# Tuning a minibinder against a crystallin Greek key domain

A tyrosine one residue from the target's C-terminus sits in a loop, offering a binder both an aromatic ring and a hydroxyl group. The target is a beta/gamma crystallin 'Greek key' domain-containing protein from Actinopteri, and the binder is a helical protein of 75 residues. All structures and binding effects here are computed, not measured.

Target: MELFEGADFADQCVEVCEDVPFLQGRGLTKNCINSLKVYGDGAWVLYEEPNFRGRMYIVERGDYSSHVEWQAQNPNIQSIRRVVNYF

Starting binder: PSPEVRRLMRELKRARREVEEAGGKDRALTMRMFRTFVKISRKAGPKVRKEIRKMRNKEIQKYPQAWREVLDELQ

In silico complex, binder last:
Amino acid sequence: MELFEGADFADQCVEVCEDVPFLQGRGLTKNCINSLKVYGDGAWVLYEEPNFRGRMYIVERGDYSSHVEWQAQNPNIQSIRRVVNYF
Amino acid sequence: PSPEVRRLMRELKRARREVEEAGGKDRALTMRMFRTFVKISRKAGPKVRKEIRKMRNKEIQKYPQAWREVLDELQ
């Protein structure tokens, strides 16, 4: 999965292949994710707080050009977790 | 949509009603609703998956504990 700080796949990005308890430690300069691309058949849970806490959203294979596409009110995402058996 | 997806969508409608009638207090019913969402996502094409994603994310915000338990089952 690729995570972008800007909308429409712009600005700093990071690629993740596993659970990340603290996204901002992976080279992001801000605590926000405004777009993302999910590859493969897995699903991912996005969390507003580190360590898989806070409000959560699920994303699946496809492109999400803004945080509105995963029904979030704000772009604050600080941890993610893969759902391996989702598909 | 396929006959299986149509059946699962009817099951989802019924499951959502049962959760609402229980006032969200029956964890087993709420978890069954979320398992039904997952089954639909596994079988449906992109258009139906996008449609149910919005509904599922609304229910997750209402019942985050039941959803977390379903996620634990999927790990």

Binder helix 2 meets that tyrosine, target Y86, while helices 3 and 4 lie across the neighboring strands and loops. Each variant is compared with the template, meaning the best design so far.

## R17K

Binder R17, in helix 1, has no lasting contact with the target. Lysine is predicted to be harmless. It makes no contact either, and it keeps the charge, so there is probably little for the interface to notice.

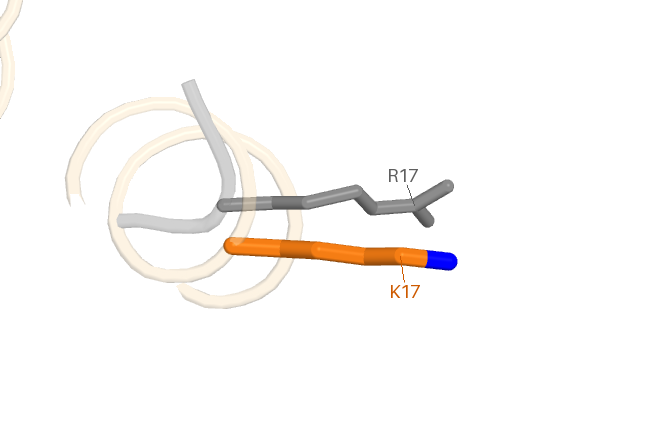
R17K, with no target residue near enough to draw; close-ups show old side chains in gray, new ones in orange and target residues in blue. Each close-up shows one of several predicted models, with close polar atoms joined by dashes; some don't hold up in repeat predictions, and the text doesn't count them.

## R68K

In helix 4, R68 hydrogen-bonds to the backbone of target F52 and rests on target M56. The score is essentially unchanged. Lysine holds neither contact, suggesting that they are dispensable or offset by a new salt bridge from binder R53 to target E69.

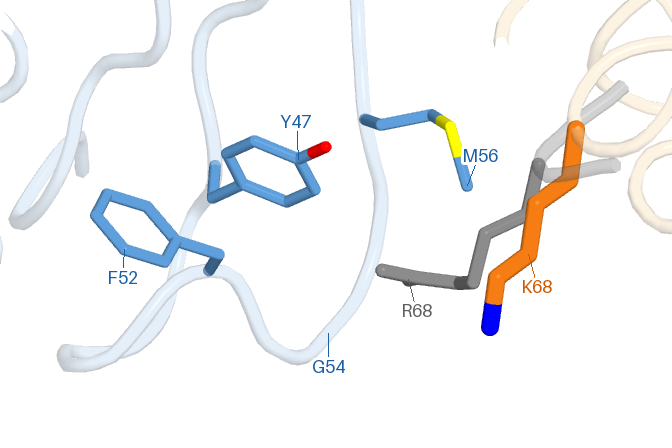
R68K beside target Y47, F52, G54 and M56.

## S41R + R42K + R56M

In helix 2, S41 packs against and hydrogen-bonds to target Y86, while R42 bonds to the backbone of target N85 and Y86 and lies against Y86 and F87. R56, in helix 3, touches target I58, pairs with E60 and bonds to Y86.

Together, the mutations are predicted to boost binding greatly, and this variant becomes the template. R41 reaches target E60, F87 and the D41 backbone, K42 keeps only F87, and binder M56 has no steady partner. Binder R53 also gains a salt bridge to target E60. Reorganizing the charges around E60 may help, but no single mutation can take the credit.

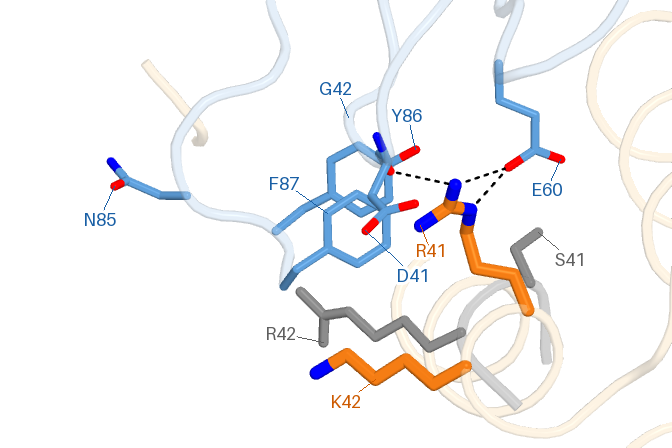
S41R and R42K with target D41, E60, Y86 and F87.

## K54Y

K54, in helix 3, leans on target Q71. Tyrosine leaves predicted binding about level. Its ring touches the same glutamine, so the added bulk seems to gain nothing.

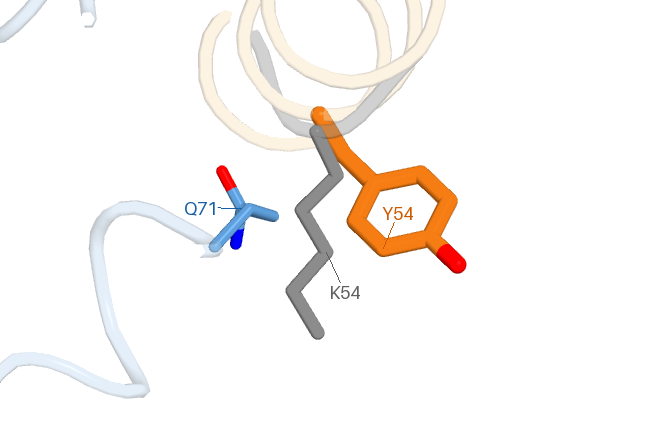
K54Y next to target Q71.

## K58R

K58, a turn further along, has no stable target contact. Arginine is predicted to be harmless. It only grazes target Q71, probably too lightly to matter.

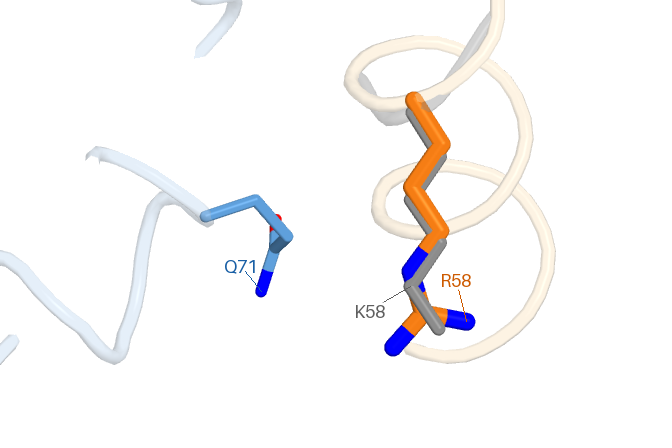
K58R near target Q71.

## K42S

The template's K42 rests against target F87. Shortening it to serine makes no real difference to the score. The contact disappears, which suggests that lysine contributes little in this setting.

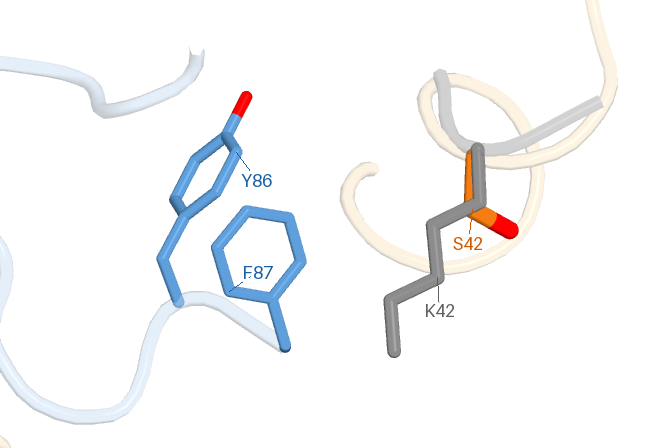
K42S with target Y86 and F87.

## R41A

R41 forms a salt bridge with target E60, bonds to the D41 backbone and touches F87. Alanine is predicted to improve binding and is carried forward. It sits against target Y86, while binder K42 gains Y86 packing and a bond to the target N85 backbone. A small side chain probably lets the target's tail settle against helix 2, outweighing the lost salt bridge.

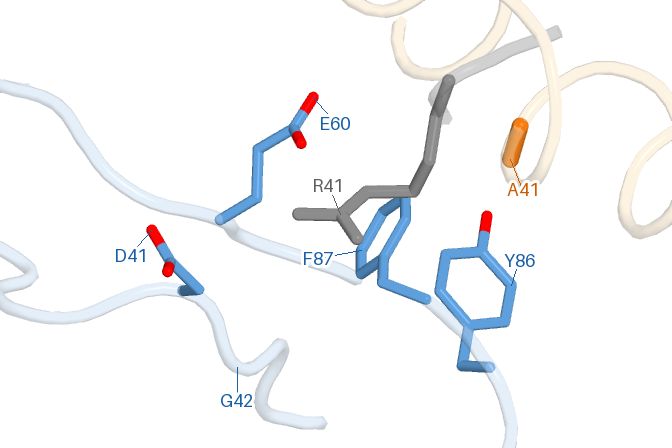
R41A among target D41, E60, Y86 and F87.

## N57W

N57, in helix 3, packs against target Y57 and Q71 and hydrogen-bonds to Q71 and the I58 backbone. Tryptophan is far inferior by the score. The complex cannot be modelled with confidence, so the new contacts are unknown. A large ring likely cannot fit this spot or reproduce the amide's bonds.

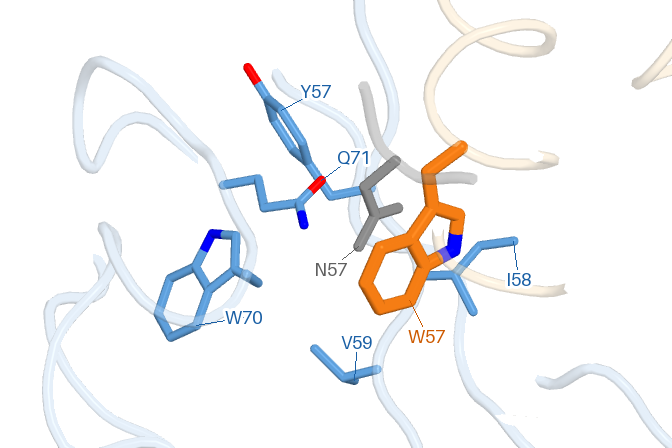
N57W with target Y57, I58, V59, W70 and Q71.

## R53K

R53, in helix 3, lies across target I58, V59, E60 and Y64, with a salt bridge to E60 and a hydrogen bond to Y64. Lysine is predicted to impair binding severely. It still touches Y64 but turns to bond with target Q71 and the E69 backbone, abandoning E60. Charge alone seems insufficient: arginine's flat guanidinium group can pack and bond in several directions at once.

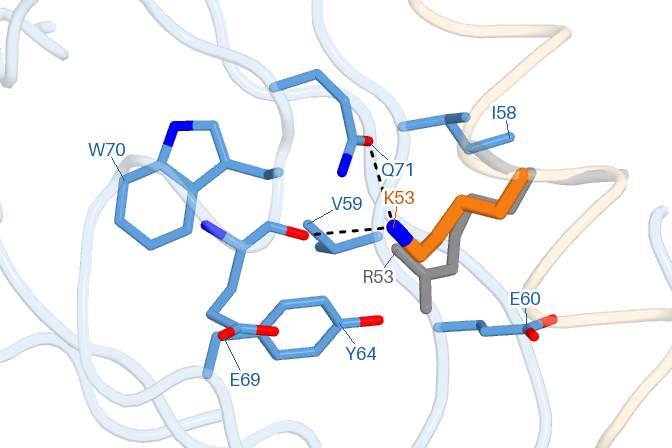
R53K with target I58, E60, Y64, E69 and Q71.

## A41F + R53Q + P64V

A41 contacts target Y86, R53 bridges target E60 and Y64, and P64, in helix 4, brushes target M56. The combination is predicted to be very harmful. F41 shifts to target I58 and E60, Q53 retains only packing on Y64, and V64 stays marginal. Losing the arginine and crowding position 41 are both plausible causes, but their effects cannot be separated.

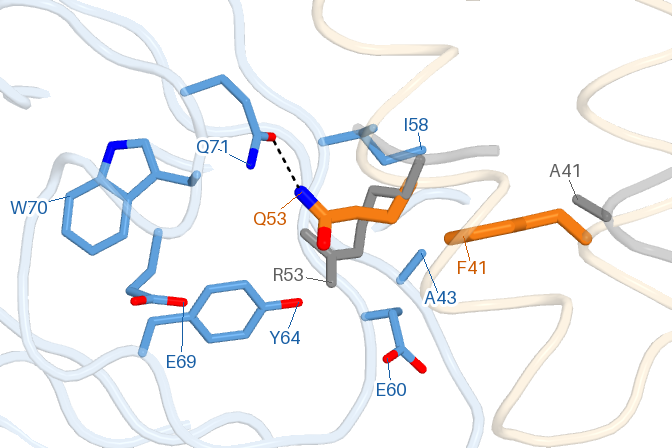
R53Q and A41F with target I58, E60, Y64 and Q71.

## K42R

K42 now bonds to the target N85 backbone and packs against Y86 and F87. Restoring arginine is predicted to be helpful, giving a new template. R42 keeps those contacts and adds a bond to the target Y86 backbone. Its branched tip probably grips the tail's backbone better than lysine's amine does.

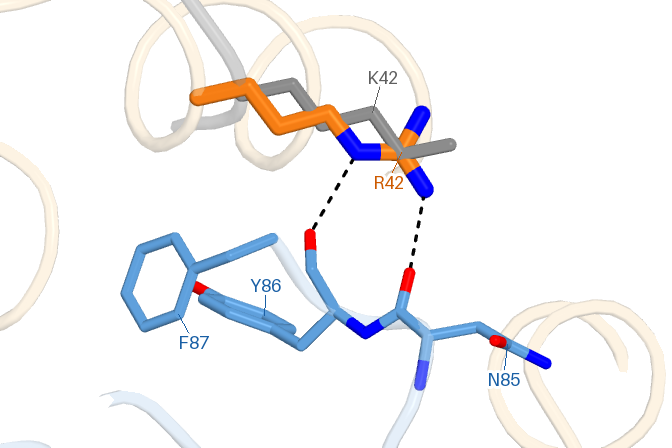
K42R against target N85, Y86 and F87.

## R53H + Q61F + L74Q

R53 holds target E60 and Y64, and Q61, in helix 3, touches target Y57 and bonds to the target M56 backbone. L74, in helix 4, rests on target V83 and bonds to N85 through its own backbone.

This variant is inferior by the score. H53 reaches target Y86 but loses the salt bridge and Y64, F61 moves to target R55 and Q73, and Q74 merely skims target V84 and N85. Each mutation gives up an existing interaction, so any could contribute.

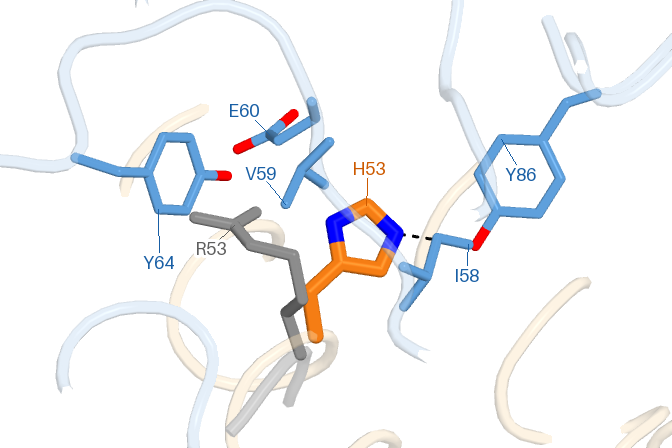
R53H with target I58, E60, Y64 and Y86.

## P64I

P64 makes only glancing contact with target M56. Isoleucine is predicted to diminish binding. It packs against target R55 and M56, so the contacts do not explain the decline. Proline may help set the geometry where helix 4 begins.

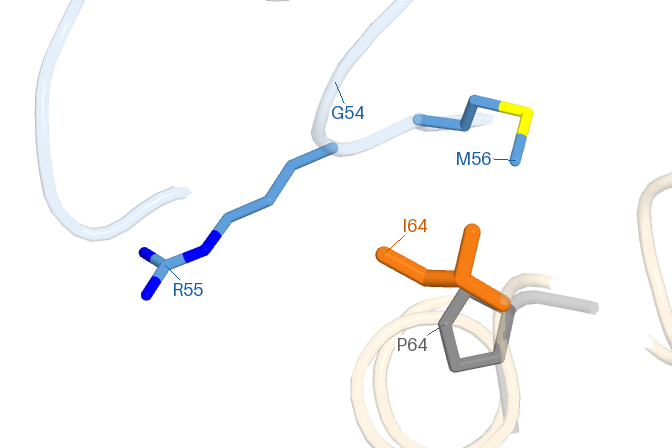
P64I beside target G54, R55 and M56.

## R53K + K54V + I60M

In helix 3, R53 spans target E60 and Y64, K54 touches target Q71, and I60 lies on target M56. Predicted binding is sharply impaired, and no reliable arrangement of the complex emerges. R53K was very damaging alone and may be enough to explain this, leaving the other mutations unjudged.

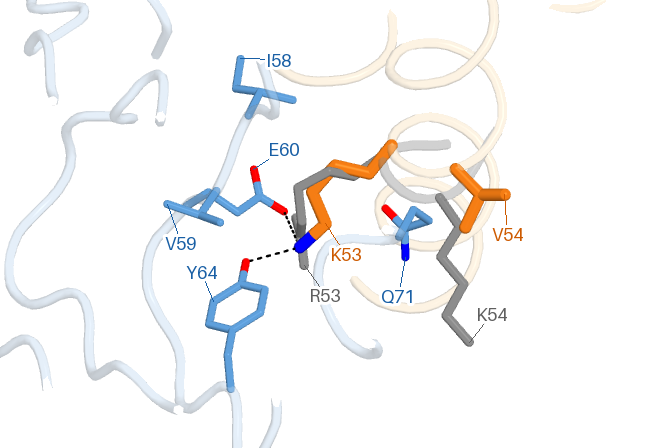
R53K and K54V with target I58, E60, Y64 and Q71.

## V38I

V38, in helix 2, sits against target Y86. Isoleucine scores about the same, so valine stays. It touches the same ring, and either branched nonpolar side chain appears adequate.

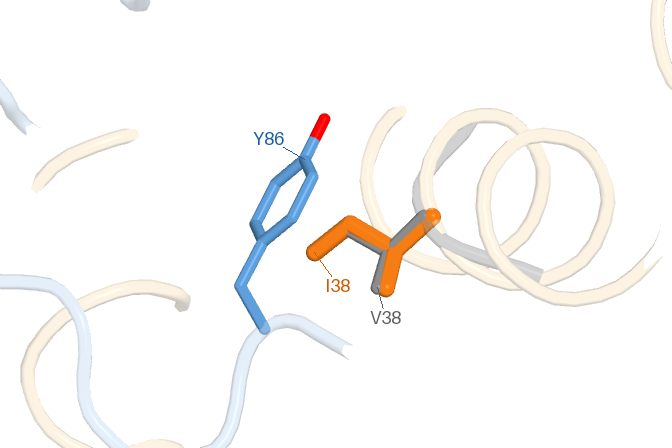
V38I against target Y86.

## R53Y + M56F + I60L

R53 pairs with target E60 and bonds to Y64, binder M56 lightly touches target I58 and Y86, and I60 rests on target M56. The set is predicted to diminish binding. Y53 hydrogen-bonds to target E60 and Y86, F56 packs on target I58, and L60 shifts to target Y57 and I58. Binder N57 also loses its bond to target Q71. A neutral ring may be a poor substitute for the salt bridge, though that mutation is not isolated.

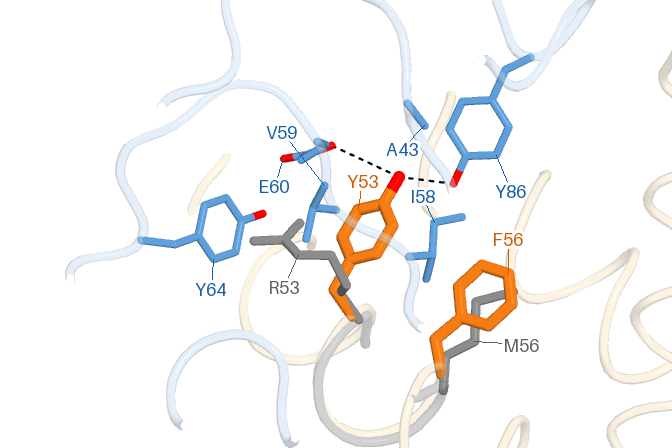
R53Y and M56F with target I58, E60, Y64 and Y86.

## V38T + L74F + Q75E

V38 touches target Y86, L74 contacts target V83 and N85, and the terminal Q75 bonds to the target R82 backbone. By the score, this variant is much inferior. T38 still meets Y86, F74 adds Y86 packing, and E75 trades the backbone bond for a salt bridge to target R81. The contacts offer no clear explanation, although a polar threonine against the ring or extra bulk at 74 could be costly.

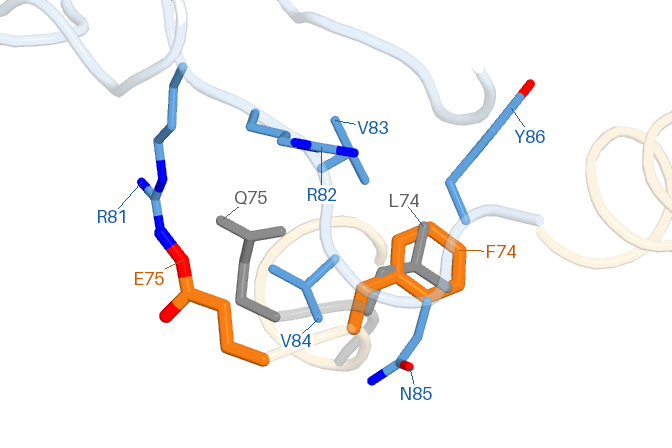
L74F and Q75E along target R81 through Y86.

## What this target wants from a binder

The best design is the template that emerged from K42R, and it is predicted to bind far better than the start, with a confidently modelled interface. Since position 42 returned to arginine, its net mutations are S41A + R56M, neither tested alone on the starting binder.

Final binder: PSPEVRRLMRELKRARREVEEAGGKDRALTMRMFRTFVKIARKAGPKVRKEIRKMMNKEIQKYPQAWREVLDELQ

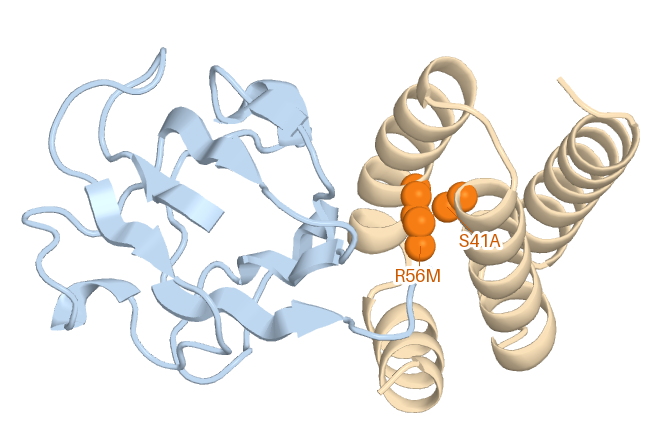
The final complex, with the target in pale blue, the binder in pale orange and side chains that differ from the start as orange spheres.

The predictions favor arginine at binder position 53, spanning target E60 and Y64, and asparagine at 57, bonding to target Q71 and the I58 backbone. Around target Y86, they favor a small alanine at 41, arginine at 42 for the tail's backbone, and valine or isoleucine at 38. Binder I60, W67, L71 and L74 cover the nonpolar strip of target V45, M56, I58 and V83, although none was tested individually.

Binder positions 17, 54, 58 and 68 tolerate the substitutions tried. The predictions argue against replacing R53, even with lysine, putting a bulky ring at 57, or exchanging P64 for isoleucine. Added contacts or a new salt bridge do not guarantee better predicted binding.